# Side-chain swaps in an antibody Fv against a DUF2789 domain-containing protein

The target was a DUF2789 domain-containing protein: MDTSKHTFSTLFQQLGLAADSDSIEDFIVRYSPLPSEVALQDAPFWSDSQAQFLEEGLEDDSDWAEIIDELDARMRH

The starting Fv, with its heavy (H:) and light (L:) chains each numbered sequentially: VH: QVQLVQSGAEVKKPGASVKVSCKGSGYNFAQPVIHWVRQAPGQRLEWIGEIHIFWLIAKYNQKFKGRVTLTVDISASTAYMELSSLRSEDTAVYYCARMVYTRYYFSSIWGQGTLVTVSS VL: DVVMTQSPLSLPVTPGEPASISCRSSQSIRKSYSLRRLNWYLQKPGQSPQLLIYGASNRASGVPDRFSGSGSGTDFTLKISRVEAEDVGVYYCMQYTHSSFTFGQGTKVEIK

Computed backbone of the complex, before any changes:
Amino acid sequence: MDTSKHTFSTLFQQLGLAADSDSIEDFIVRYSPLPSEVALQDAPFWSDSQAQFLEEGLEDDSDWAEIIDELDARMRH
Amino acid sequence: QVQLVQSGAEVKKPGASVKVSCKGSGYNFAQPVIHWVRQAPGQRLEWIGEIHIFWLIAKYNQKFKGRVTLTVDISASTAYMELSSLRSEDTAVYYCARMVYTRYYFSSIWGQGTLVTVSS
Amino acid sequence: DVVMTQSPLSLPVTPGEPASISCRSSQSIRKSYSLRRLNWYLQKPGQSPQLLIYGASNRASGVPDRFSGSGSGTDFTLKISRVEAEDVGVYYCMQYTHSSFTFGQGTKVEIK
């Protein structure tokens, strides 16, 4: 399995968000740290379609799982 | 001990508003998600909405959007639900609940409930 | 919106006997990371709801092991291996998504 096909840029494009490195960094800074009591996909700043994409990316053995987990880790610091 | 203590019962006329309070103790109030759920006599539990205290973002059941407002006073460790334009079918017990749901775990702690009676 | 349908709606039981409650969702219930988004609650007479089962099959803290949950997809079951008098009340299944929480109609368990 090639787990290196996705980046934060491709993830943010799929989420319909600005996907340049500065925009990604601003997003992460704006919403971090995620409270320990909330799962990433349950944070209230996602649209319903964004939350569903994240949940499906984690549950369906998708090739998105690694980069979604990386975003989660990056936002809990 | 984590506790949610709600304000007392209310009797309202149709067209009025009601504001129910939910005071928390025994946990870090600034982080949790507070949910509001109601139960009309003999009916199922019905979700009204939630407020994420860390970001101060509320989400609502579409059935109540436009009539319900969820707010919080962090310094008082208190969440509020205000329901406007009351009708007789809004007669119910209103609960607040603190819910935690992580990757591996779910828990909930509920307030004691607040009876709101809407009658002419 | 997801619709949760419970059966039976009324369940008279004899103490010491098993009980089984079914919950069906209108849409498949997926995991969130490692958990199904399906919980069971008991509302005892005059009390607030209390969590029994989370993630379809995990007992909440302090819940006796006579309670068990199972299921996946659209079909879920709560079982009580030996009903006790303290188990009377209304049992609700509940599912949640990012933006909604939905309860079943409830199953009233009472001693016959």

Every structure and binding effect described here was computed, and none was measured.

## 1. V to W at position H:33

Swapping V for W at position H:33 lowered predicted affinity, so the starting Fv remained the template, the best design so far. In CDR-H1, H:V33 had only grazed V38 of the target, and the tryptophan could not be placed reliably. The site may lack room for an indole ring, though the contacts did not establish this.

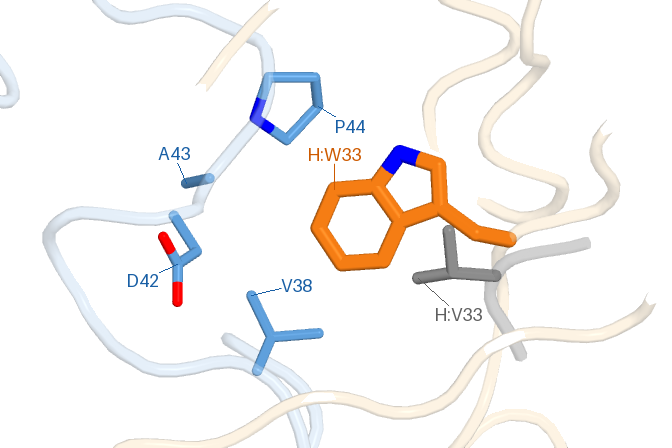
V to W at H:33, with the old side chain in gray, the new one in orange and target V38, D42, A43 and P44 in blue. Dashes in these pictures mark polar contacts in a single prediction; the description keeps to bonds found in a majority of the models.

## 2. F to L at position H:54

The mutant with F to L at position H:54 was about level with the template by the score and was not kept. In CDR-H2, H:F54 had rested against target P33 and P35, whereas leucine reached only P35. The aromatic ring and its contact with P33 apparently added little.

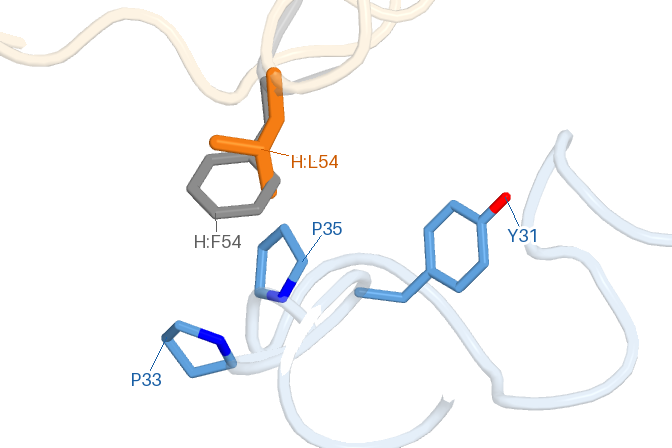
F to L at H:54, beside target Y31, P33 and P35.

## 3. H to G at position L:98

With H to G at position L:98, predicted affinity fell sharply, and histidine was retained. This CDR-L3 residue had packed against target D42 and A51 while hydrogen bonding to D48 and the backbone of A43. The glycine mutant gave no dependable structure. Removing a ring that supplies both packing and polar bonds probably explains the fall, and glycine may also have loosened the loop.

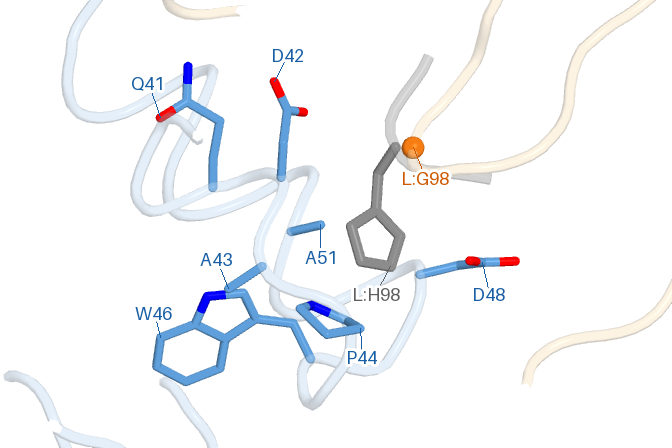
H to G at L:98, among target residues including D42, A43, D48 and A51.

## 4. H to F at position H:52

The swap of H to F at position H:52 was computed to be favorable, and this mutant became the template. Histidine at this CDR-H2 site had touched target P44 alone. Phenylalanine kept that contact and extended to V38. A larger, wholly nonpolar ring plausibly suits a patch made of valine and proline better than a polar imidazole does.

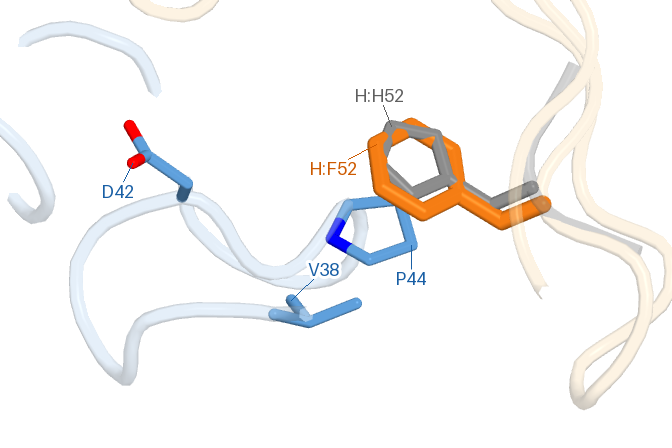
H to F at H:52, with target V38, D42 and P44.

## 5. F to A at position H:52

Changing F to A at position H:52 gave a mutant far inferior by the score, and the template stood. H:F52 had spanned target V38 and P44, while the alanine's placement was uncertain. A methyl group is presumably too short to cover this patch.

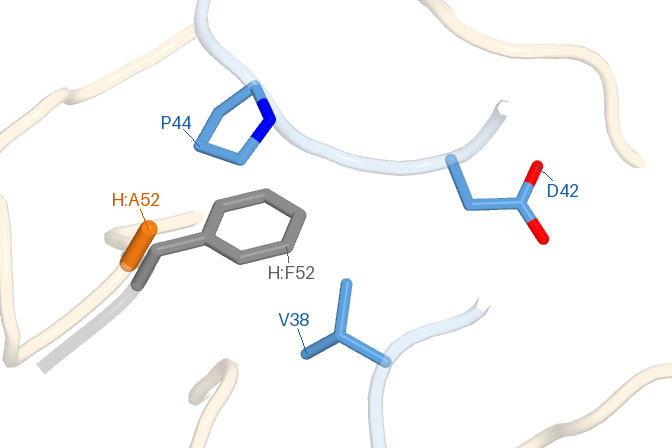
F to A at H:52, near target V38, D42 and P44.

## 6. F to K at position H:54

Predicted affinity rose with F to K at position H:54, and the swap was carried forward. In the template, H:F54 had lain against target S32, P33 and P35. Lysine preserved the proline contacts and hydrogen bonded to the backbone of S32. Elsewhere, H:Q31 met P35, H:W55 met A43, and H:Y101 gained a main-chain hydrogen bond with E37.

Lysine can pack with its hydrocarbon stem while offering its charged tip to a carbonyl oxygen. That combination may explain the gain, perhaps helped by the target's overall negative charge.

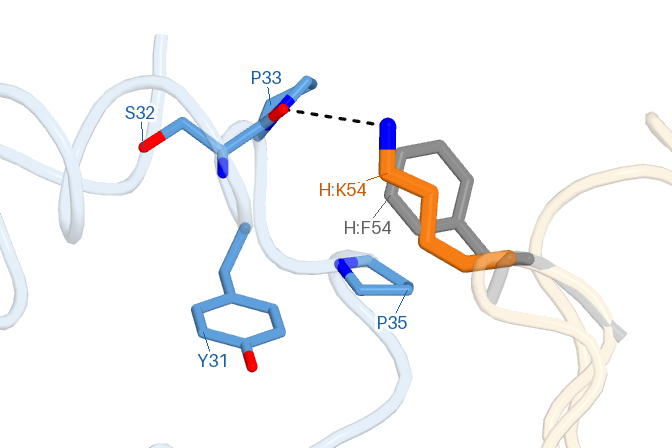
F to K at H:54, alongside target Y31, S32, P33 and P35.

## 7. W to M at position H:55

W to M at position H:55 was computed to be strongly unfavorable, so tryptophan stayed. From CDR-H2, H:W55 had contacted target L34, P35, A43, P44 and F45 and hydrogen bonded to the backbone of Y31. Methionine held only L34, P44 and F45. H:Q31 and H:K54 also lost P35, and H:R103 lost L58, although the backbone of L:S32 gained a bond to E59.

Hydrophobicity alone thus seemed insufficient. Methionine has neither the broad face of an indole nor its NH donor.

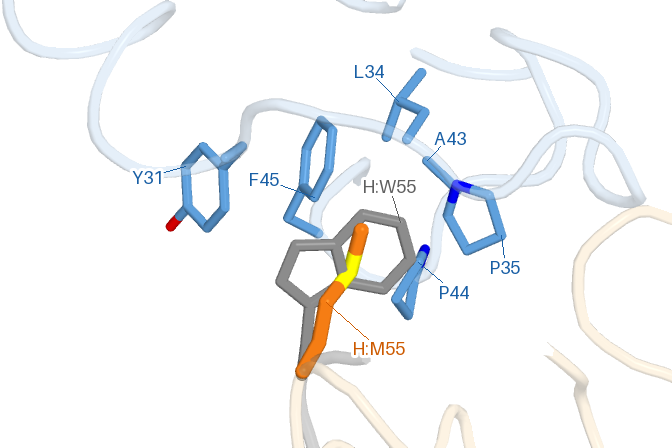
W to M at H:55, with target Y31, L34, P35, A43, P44 and F45.

## 8. F to L at position H:52

After F to L at position H:52, predicted affinity fell steeply, leaving the template unchanged. Phenylalanine had covered target V38 and P44, but no trustworthy arrangement emerged for leucine. Since both side chains are nonpolar, the result suggests that shape or size mattered here.

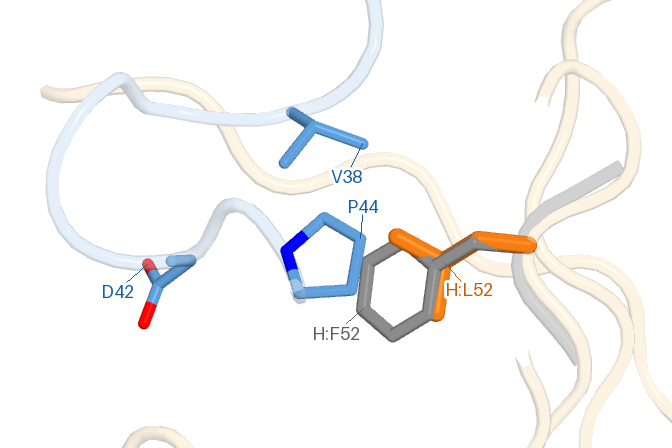
F to L at H:52, beside target V38, D42 and P44.

## 9. F to V at position H:52

The mutant carrying F to V at position H:52 was much inferior by the score and was set aside. Valine still touched target P44 but no longer reached V38. Nearby, H:W55 lost its bond to the Y31 backbone and its contact with A43, while H:R103 parted from L58. A new bond from H:K54 to the P33 backbone did not compensate. The ring at H:52 may therefore help position the tryptophan as well as cover its own patch.

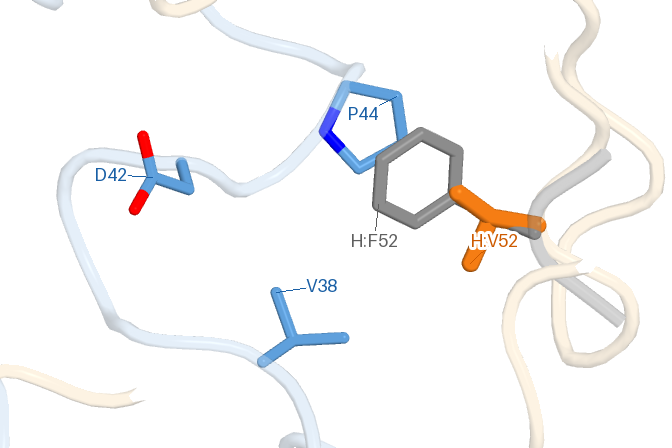
F to V at H:52, with target V38, D42 and P44.

## 10. K to L at position H:54

K to L at position H:54 was computed to be unfavorable, and lysine remained. Leucine kept the contact with target P35 but gave up P33 and the hydrogen bond to the S32 backbone. H:W55 also lost A43. This agreed with the earlier tie between leucine and phenylalanine, neither of which offers a charge or a side-chain donor.

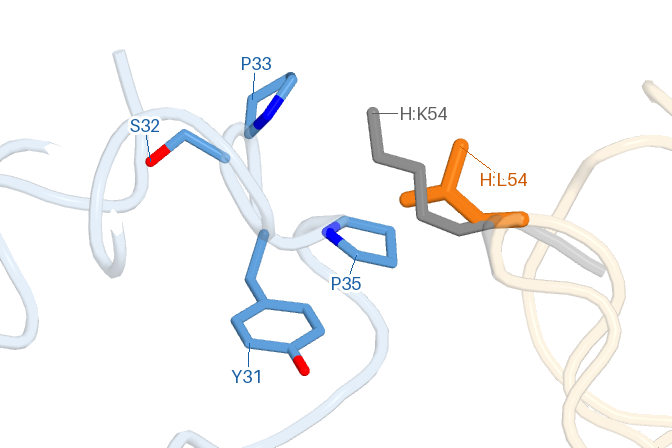
K to L at H:54, near target Y31, S32, P33 and P35.

## 11. K to W at position H:54

Predicted affinity fell when K was changed to W at position H:54, so the swap was dropped. Like lysine, tryptophan lay against target P33 and P35, but it bonded to the backbone of P33 instead of S32. H:W55 lost A43 and H:Y101 lost its main-chain bond with E37, while L:S32 gained a bond to E55. Packing plus a hydrogen bond was not enough, which points to lysine's charge or flexibility as its likely advantage.

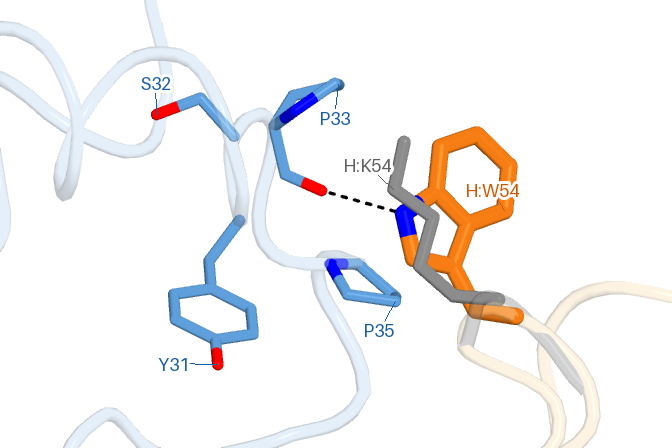
K to W at H:54, with target Y31, S32, P33 and P35.

## 12. M to N at position H:99

M to N at position H:99 left predicted affinity essentially unchanged, and the template kept methionine. Neither residue made a lasting contact with the target from this CDR-H3 site. Contacts shifted elsewhere: H:F52 gained D42, L:R30 gained E59 and L:S32 gained E55, while H:W55 lost A43 and H:Y101 lost E37 and D42. These shifts may have offset one another or simply mattered little.

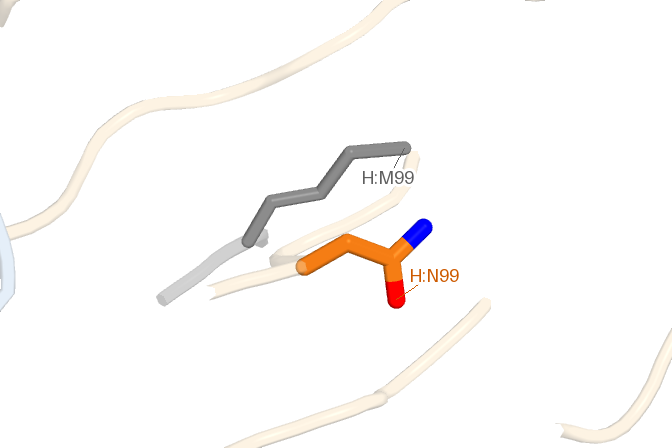
M to N at H:99, with no target residue near enough to be drawn.

## 13. Y to Q at position H:101

Y to Q at position H:101 produced a mutant superior by the score, which became the template. In CDR-H3, tyrosine had packed against target D42 and formed a main-chain hydrogen bond with E37. Glutamine kept only the bond. L:S32 gained a hydrogen bond to Q41, but H:W55 lost A43 and H:R103 lost L58.

The contacts do not readily explain the gain. One possibility is that a slimmer polar side chain is easier to accommodate beside these acidic residues than an aromatic ring.

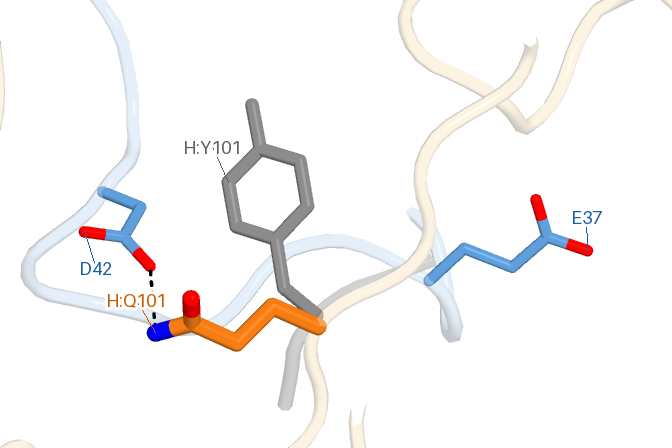
Y to Q at H:101, beside target E37 and D42.

## 14. R to H at position L:37

The swap of R to H at position L:37 was computed to be highly unfavorable and was not adopted. From CDR-L1, arginine had formed salt bridges with target D42 and E55, whereas histidine merely brushed E55. H:Q101 also lost its main-chain bond with E37. New contacts of L:S32 with E55 and L:H98 with the Q41 backbone did not make up the difference. Shorter and mostly uncharged at neutral pH, histidine probably cannot link these carboxylates.

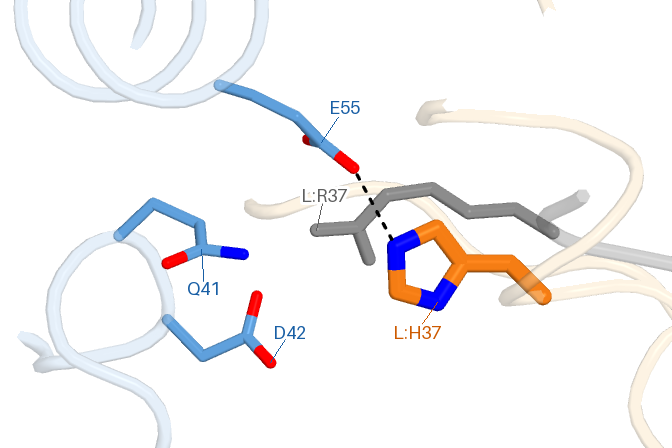
R to H at L:37, with target Q41, D42 and E55.

## 15. Q to E at position H:31, P to A at position H:32 and Q to N at position H:101

This mutant combined Q to E at position H:31, P to A at position H:32 and Q to N at position H:101. Predicted affinity rose, and all three swaps entered the template.

In CDR-H1, H:E31 still lay against target P35 but lacked glutamine's bond to the S36 backbone. H:A32, like the proline before it, only skimmed E37. H:N101 kept the main-chain bond with E37, added one with A39 and hydrogen bonded to D42. H:W55 also regained A43, and H:T102 met E37.

The shorter amide may fit D42 while letting the backbones pair more closely. Because the swaps came together, however, none can be credited individually.

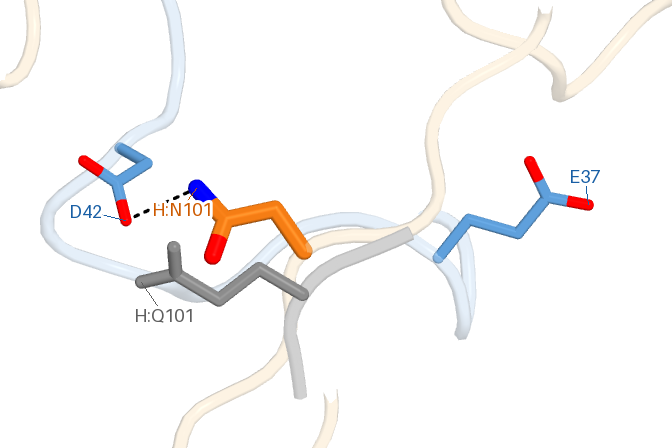
Q to N at H:101, near target E37 and D42.

## 16. F to L at position H:52 in the updated template

Repeated in this background, F to L at position H:52 was far inferior by the score, and phenylalanine stayed. Leucine touched target V38 and P44 just as phenylalanine had, so its own partners did not explain the fall. Around it, H:W55 lost its bond to the Y31 backbone, H:E31 lost P35, and H:K54 exchanged packing against P33 for a bond to that residue's backbone. New bonds from H:K59 to the D42 backbone and from L:Y33 to the L58 backbone did not restore predicted affinity. As with valine, removing the ring may have unsettled its neighbors.

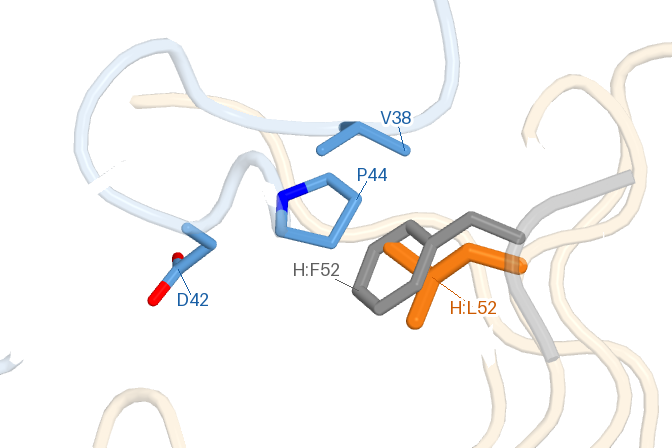
F to L at H:52, alongside target V38, D42 and P44.

## The resulting design

Mutant 15 was the best overall and far superior to the starting Fv by the score. Relative to the start, it carried Q to E at H:31, P to A at H:32, H to F at H:52, F to K at H:54 and Y to N at H:101.

Its sequence was: VH: QVQLVQSGAEVKKPGASVKVSCKGSGYNFAEAVIHWVRQAPGQRLEWIGEIFIKWLIAKYNQKFKGRVTLTVDISASTAYMELSSLRSEDTAVYYCARMVNTRYYFSSIWGQGTLVTVSS VL: DVVMTQSPLSLPVTPGEPASISCRSSQSIRKSYSLRRLNWYLQKPGQSPQLLIYGASNRASGVPDRFSGSGSGTDFTLKISRVEAEDVGVYYCMQYTHSSFTFGQGTKVEIK

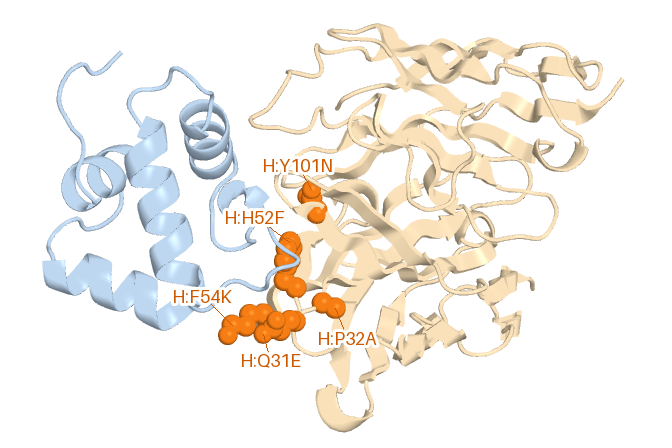
The whole final complex, with the target in pale blue, the binder in pale orange and the side chains that differ from the start as orange spheres.

## What this target wants from a binder

The predictions favored aromatic residues in CDR-H2 against the target's nonpolar loop surface. H:F52 covered V38 and P44, while H:W55 lay among L34, P35, A43, P44 and F45 and bonded to the Y31 backbone. Beside P33 and P35, lysine was preferred at H:54, although its bond to S32 was absent from the final, confidently modelled interface.

Against the target's acidic residues, the favored design presented positive charges and hydrogen-bonding groups. L:R37 bridged D42 and E55, and L:H98 packed against D42 and A51 while bonding to D48. H:N101 paired with the backbone of E37 and A39 and bonded to D42, at a site where an amide appeared preferable to tyrosine. Salt bridges also joined H:R98 to E37, H:R103 to D69 and D72, and L:R30 to E56 and E59, though no swap tested their worth.

The predictions weighed most heavily against small or aliphatic residues at H:52, methionine at H:55, histidine at L:37 and glycine at L:98. They also disfavored tryptophan at H:33 and hydrophobic replacements for H:K54. Touching the same target residues did not guarantee the same predicted affinity, so a swap is best judged together with its effects on its neighbors.